# A nanobody against general odorant-binding protein 56h-like

The site on this Anastrepha protein, general odorant-binding protein 56h-like, posed a problem of mixed chemistry. Its helices and loops set leucine, methionine and phenylalanine beside lysines and acidic side chains, so a binder had to cover nonpolar surface without stranding charges away from water. All structures and binding effects described here were computed, and none was measured.

Target sequence: MRLLQRHHVINSAELVLLLAKSAIIDAATLEMLNNCREENNVSEKELGQYMANKLDAADSTHNFKCFVKCTIEKFGFYKNNMLDEVLATKFIMDNAKDKQSNVESVKDVIKKCNQMKGADACDTASQIVSCFVKAELKVFQ

Starting nanobody: QVQLQESGGGLVQPGGSLRLSCAASGTSGYFIGMGWYRQAPGKERELVASIFGSGSTYYAESVEGRFTISRDNVKNTLYLQMNSLKPEDTAMYYCRDTFRDSWGQGTQVTVSS

This is the structural model for those sequences.
């Protein structure tokens, strides 16, 4: 997961892409992403535009926000309208093992970001992810 | 570093069943996606089944309805229940942690009358 370490500012679309890219050779992951995209009426062209323009999912369309929520739920680290603190922390620490002292700061960021509320469930998920991505980058460096 | 070790392969008659296991170590017990691949002699390795962290599953058409992928998070073990086995299921079966790109060494499944 070296790509997460090299981005000082990552939007929510880039986070989804980084997760999908690490598994792009896996037909199951591609199918899951396509299912989330189709369920939420996000075209391949629209997804590419969000990634090329580095747009924050919190500032995107409702459909794209729902796509992001769908994918992070399927990966398993977003549940009950919040980041799963145990699973999200374990995922991050497995990818940043060179600094064990970072566990408490990661948990604090997750707790802070889980307090975000949006206009609906999809907006809430996008705000939580955006908060986490913006705050969490220093922990991986 | 995650380390994966498969077991449960063997020789079985057509119509029989086997359960493959894949023990994972060297991790906190978390995964985003894991799967089973197989490679028959003279063929390319193919994805058979996957399970994501949410529990959502994927199956190749050739095995859907006959195979079931599952995971025991307490034992940190991935399973493949294979029912109604056919000679064309004969292959070396590999466990993979997709996002860490880690592979097991494989376990042989042979379906023969």
């Amino acid at each position: 997961m070296r790509l997460l370490q090299r981005h000082h500012v990552i939007n929510s679309a880039e986070l989804v892409l980084l997760l999908a890219k690490s598994a792009i050779i896996d037909a199951a992951t591609l199918e899951m992403l396509n299912n989330c995209r189709e369920e939420n009426n996000v075209s391949e062209k629209e997804l590419g535009q969000y990634m090329a323009n580095k747009l924050d999912a919190a500032d995107s369309t409702h459909n794209f926000k729902c796509f992001v929520k769908c994918t992070i739920e399927k990966f398993g680290f977003y549940k009950n309208n919040m980041l799963d603190e145990v699973l999200a922390t374990k995922f991050i620490m497995d990818n940043a093992k060179d600094k064990q002292s970072n566990v408490e700061s990661v948990k604090d960021v997750i707790k802070k970001c889980n307090q975000m509320k949006g206009a609906d469930a999809c907006d809430t998920a996008s705000q939580i992810v955006s908060c986490f991505v913006k705050a969490e980058l220093k922990v991986f460096q | 570093q995650v380390q994966l070790q498969e077991s449960g392969g063997g020789l079985v008659q057509p119509g029989g069943s086997l359960r493959l296991s894949c023990a994972a170590s060297g991790t906190s017990g978390y995964f985003i996606g894991m799967g089973w691949y197989r490679q028959a002699p003279g063929k390319e390795r193919e994805l058979v089944a996957s399970i994501f962290g949410s529990g959502s599953t994927y199956y190749a058409e050739s095995v859907e309805g006959r195979f079931t992928i599952s995971r025991d998070n307490v034992k940190n073990t991935l399973y493949l229940q294979m029912n109604s086995l056919k000679p064309e299921d004969t292959a070396m079966y590999y466990c993979r942690d997709t996002f860490r790109d880690s592979w097991g060494q494989g376990t042989q499944v042979t379906v023969s009358s």

Residues are numbered sequentially along each chain, without an antibody scheme. Each round made one or more swaps in the working design, the best binder up to that point.

Round 1. T98W, in CDR3, appeared to leave predicted affinity far lower. The threonine had rested against target A23 and D26, hydrogen-bonding to the latter, whereas the variant could not be placed reliably. An indole was probably too bulky here, and T98 stayed.

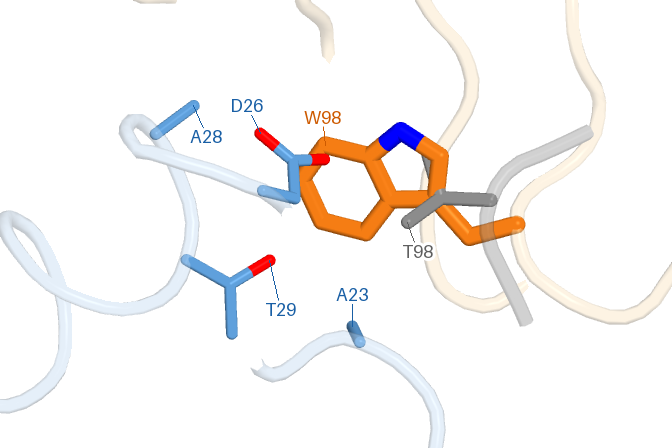
T98W, overlaid on the earlier pose, with the old side chain gray, the new one orange and target A23, D26, A28 and T29 blue. Throughout, dashed lines are the polar contacts of just the one model drawn; only those that persist from model to model count as bonds in the text.

Round 2. When introduced into CDR2, F52H severely impaired modelled binding. The phenyl ring had covered target A28, T29 and M32, and with histidine no dependable binding mode emerged. This largely nonpolar patch seemed ill suited to a polar ring, and the swap was dropped.

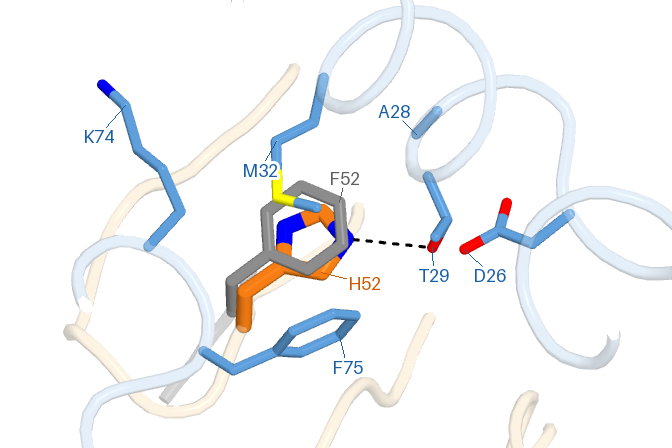
F52H among target A28, T29, M32 and F75.

Round 3. Predicted affinity after G53S, in CDR2, was greatly reduced. The glycine had only grazed target K74, F75 and G76, yet serine left the complex uncertain. The loop may have needed glycine's small size or backbone freedom, and G53 was retained.

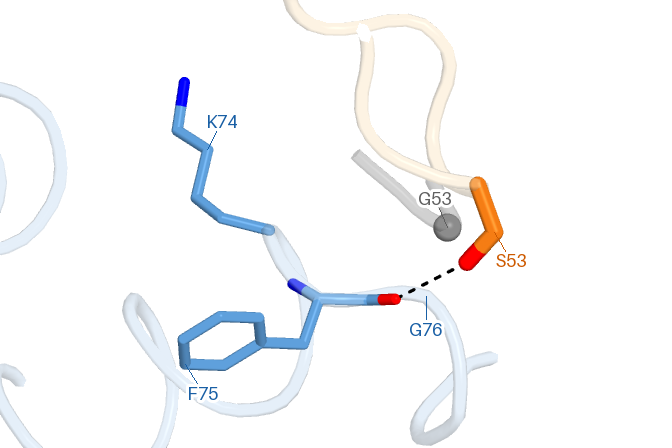
G53S beside target K74, F75 and G76.

Round 4. Y58R, also in CDR2, seemed to lower computed affinity sharply. The tyrosine had lain against target A28 and E31. Although arginine could in principle pair with that glutamate, no convincing pose resulted, suggesting that the aromatic face mattered more than complementary charge. Y58 remained.

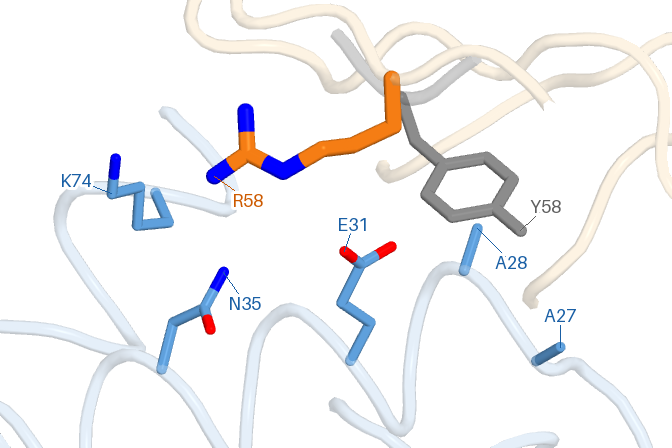
Y58R near target A27, A28 and E31.

Round 5. Introduced together, S54Q+R100Y strongly impaired predicted binding. Binder S54 had hydrogen-bonded to the backbone of target K74, while R100 in CDR3 had formed a salt bridge with target D94. The discarded variant had no trustworthy pose; crowding and loss of charge were both plausible causes.

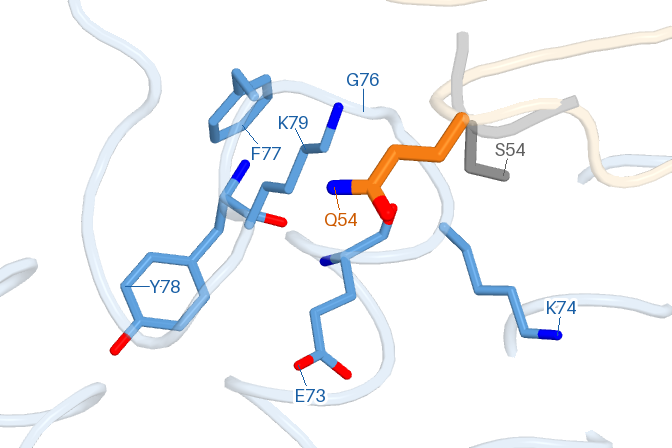
S54Q, overlaid on the earlier pose, near target E73, K74 and G76.

Round 6. Expected affinity after T98G was reduced. Glycine gave up the hydrogen bond to target D26 and merely brushed S22, A23 and I24, although binder I32 gained contact with target F77. Since tryptophan had also fared poorly, a compact polar side chain seemed preferable, and threonine was kept.

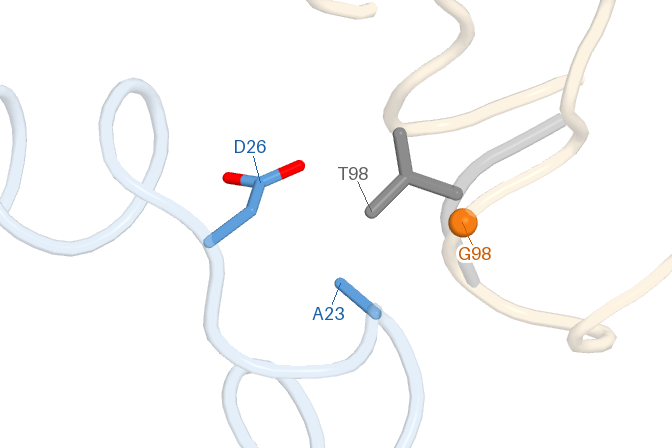
T98G beside target A23 and D26.

Round 7. F99L+R100I, in CDR3, appeared to leave modelled affinity much lower. The pair removed a ring that had nestled against target L19, A23 and F75, along with the charge that had paired with D94. The rejected variant's placement was unreliable, and neither swap could be blamed alone.

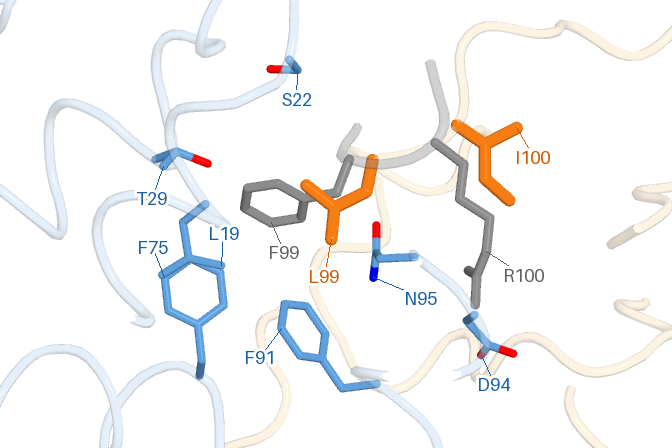
F99L+R100I with target L19, F75, F91 and D94.

Round 8. In combination, Y30D+Y58M badly impaired computed binding. Y30 in CDR1 had leaned on target L87, K90 and F91, and binder Y58 on target A28 and E31. No credible complex remained, perhaps because aromatic surface was lost or a carboxylate faced nonpolar residues. Both tyrosines stayed.

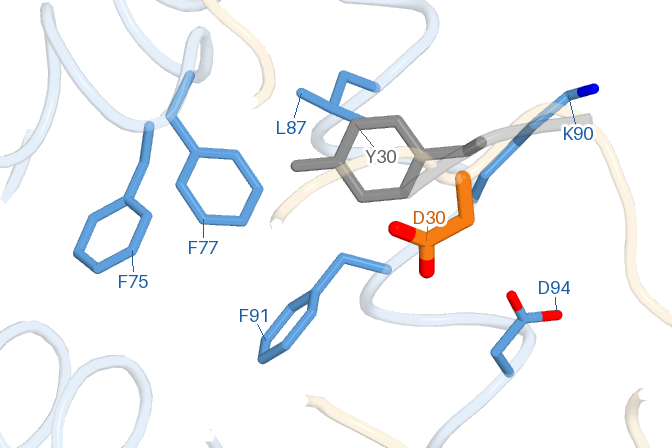
Y30D near target L87, K90 and F91.

Round 9. Predicted affinity after F52T was far lower. As with histidine, the binder found no well-defined position, and the swap was abandoned. Together the two results suggested that target A28, T29 and M32 favored a large hydrophobic partner.

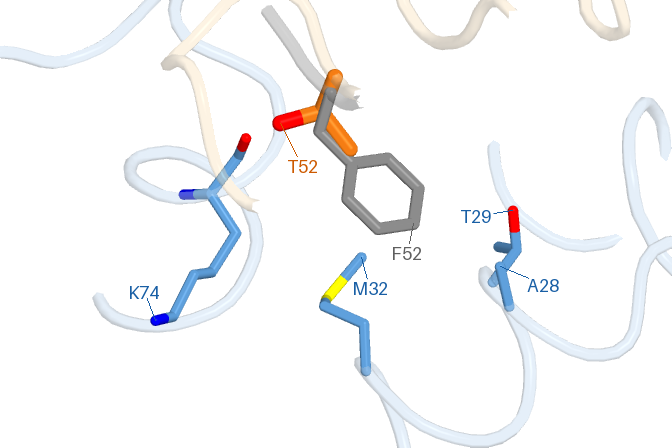
F52T, overlaid on the earlier pose, with target A28, T29, M32 and K74.

Round 10. Y30N seemed to lower expected affinity. Asparagine touched target V86 and L87 but no longer K90 or F91. Binder T27 and S28 lost their hydrogen bonds to target D94, and binder R100 approached the like charge of target K90. The tyrosine, which was retained, probably helped position the surrounding loop.

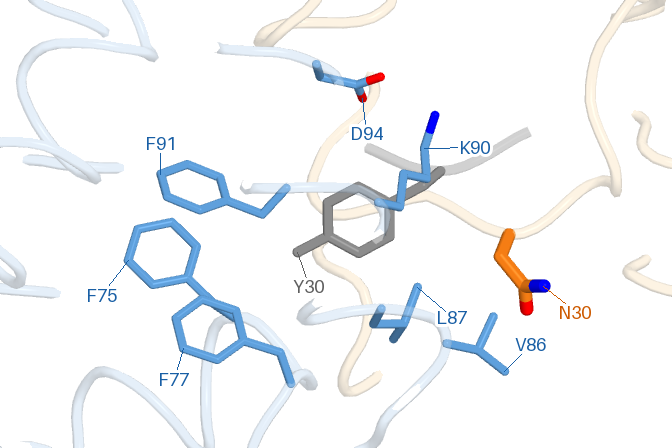
Y30N with target V86, L87, K90, F91 and D94.

Round 11. When introduced into CDR2, S54G improved predicted binding. Glycine preserved the hydrogen bond between its backbone and that of target K74 while shedding serine's other contacts there, and binder I32 gained contact with target L19. Removing the side chain may have let the loop settle more comfortably. S54G entered the working design.

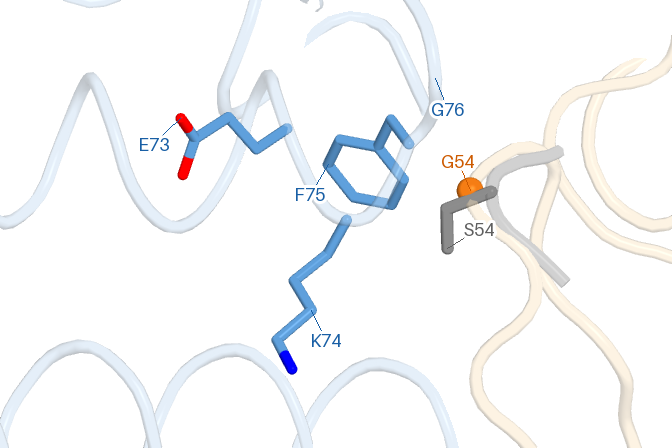
S54G beside target E73, K74, F75 and G76.

Round 12. Computed affinity after S28T, in CDR1, was essentially unchanged. Like serine, threonine hydrogen-bonded to target K90 and D94, consistent with its conserved hydroxyl. Added contacts, including those of binder Y30 with target F75 and F77, brought no evident benefit, so S28 stayed.

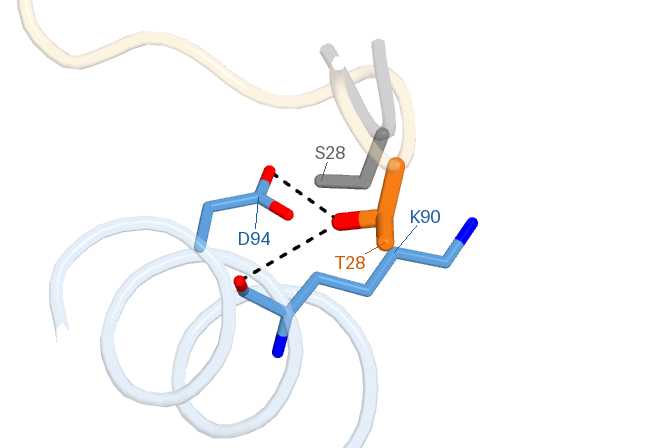
S28T with target K90 and D94.

Round 13. I32P+F99Y appeared to leave predicted affinity higher. In CDR1, isoleucine had by then touched target L19, F75 and F77, of which proline kept only F75. Binder Y99 met target L19 and F91, as F99 had in the working design, and binder Y30 gained a hydrogen bond to the backbone of target F75. Proline may have stiffened CDR1 favorably, but neither swap was tested alone. Both were carried forward.

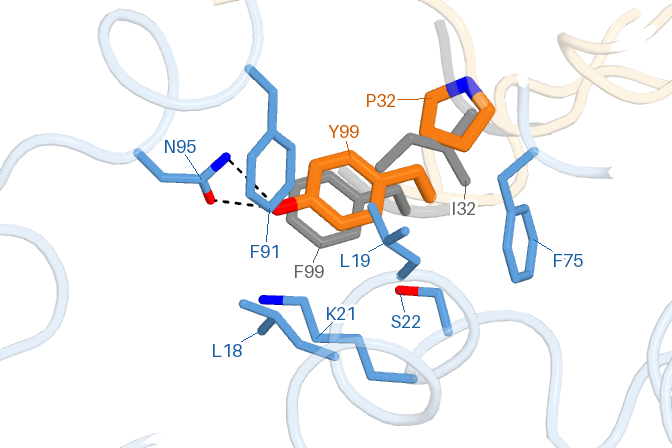
I32P+F99Y among target L19, F75, F91 and N95.

Round 14. Placed in this binder, T98L severely impaired modelled binding. Threonine's backbone, now hydrogen-bonded to target S22, bonded instead to I24 once the residue was leucine. Binder R96 also reached target I24, while framework L47 lost target A28. Extra nonpolar bulk may have shifted the binder, although these contacts hardly explained so large a loss. T98 remained.

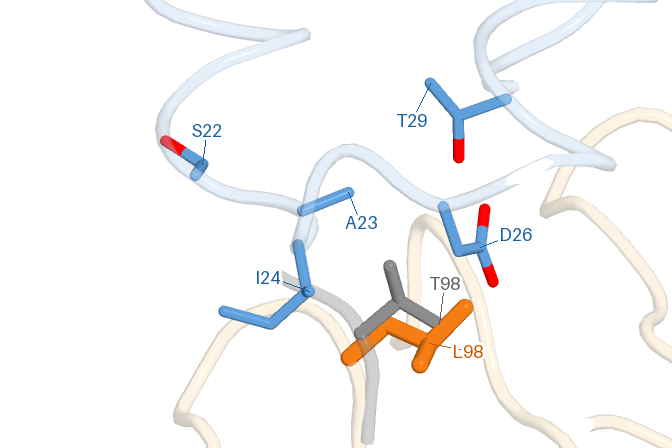
T98L near target S22, I24 and D26.

Round 15. Expected affinity after T27G+G55S was greatly reduced. Binder T27 and G55 had only skimmed target D94 and K74, respectively, yet the variant lacked a reliable pose. The contacts offered no explanation; altered flexibility in either loop was a possibility. The pair was discarded.

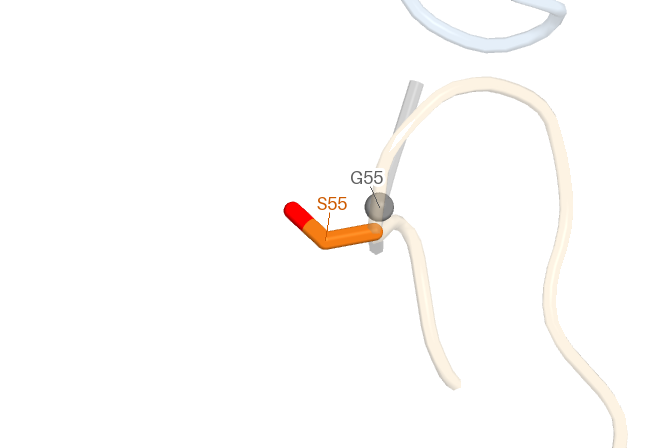
G55S, overlaid on the earlier pose, with no target residue close enough to draw.

Round 16. T27P seemed to leave computed affinity lower. Threonine's faint contact with target D94 disappeared, binder S28 no longer rested against target K90, and binder Y30 lost its contact with target F91 and its hydrogen bond to F75. Proline here probably distorted CDR1, and it was not kept.

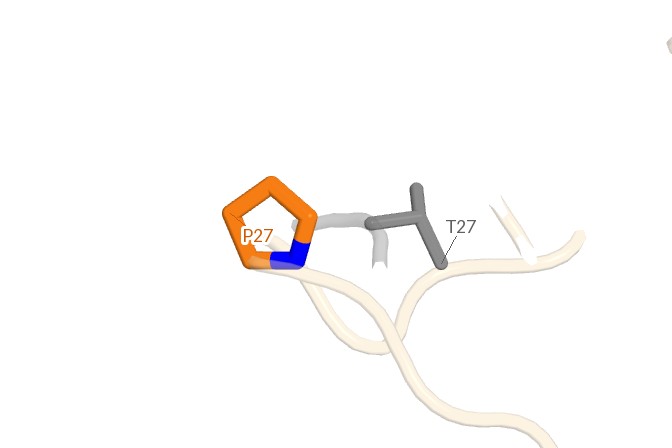
T27P, with the old binder overlaid on the new pose and no target residue within drawing range.

Round 17. When introduced into CDR1, G33Q improved predicted binding. Glycine had made no lasting contact, whereas glutamine hydrogen-bonded to target D26 and T29. Its amide, both donor and acceptor, apparently had the reach to engage this polar pair. The swap joined the working design.

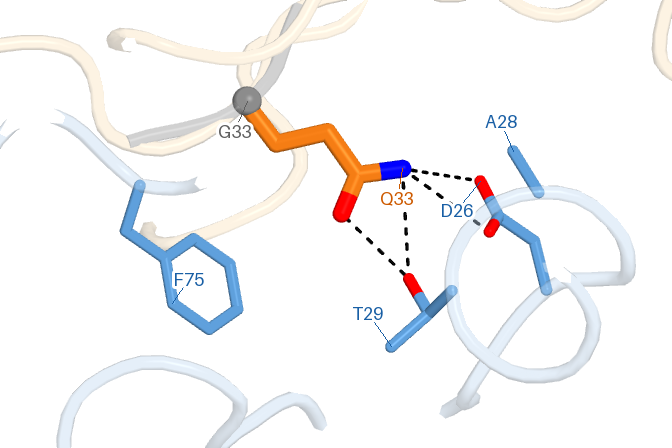
G33Q with target D26, A28, T29 and F75.

The best design overall carried I32P+G33Q+S54G+F99Y. It was predicted to bind far better than the starting nanobody, and its interface was modelled with confidence.

Final nanobody: QVQLQESGGGLVQPGGSLRLSCAASGTSGYFPQMGWYRQAPGKERELVASIFGGGSTYYAESVEGRFTISRDNVKNTLYLQMNSLKPEDTAMYYCRDTYRDSWGQGTQVTVSS

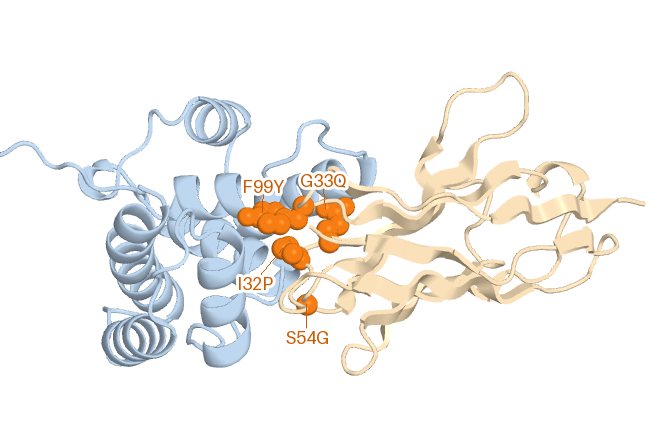
The final complex, with the target pale blue, the binder pale orange and side chains that differ from the start as orange spheres.

Against this target, the predictions favored aromatic side chains over the nonpolar surfaces: binder Y30 against target L87, K90 and F91, binder F52 against target A28, T29, M32 and F75, and binder Y58 against target A27, A28 and E31. Binder Y99 met target L19 and hydrogen-bonded to N95, and binder P32 touched target F75, though these two were favored only as a pair.

The preferred design also gave the target's acids polar partners, with binder Q33 and Y37 at D26, and the S28 hydroxyl and R100 charge at D94. In the binder's loops, the predictions favored glycine at 53 and 54 and threonine at 98. They argued against bulk or a missing side chain at 98, smaller polar residues at 30 and 52, arginine at 58 and proline at 27.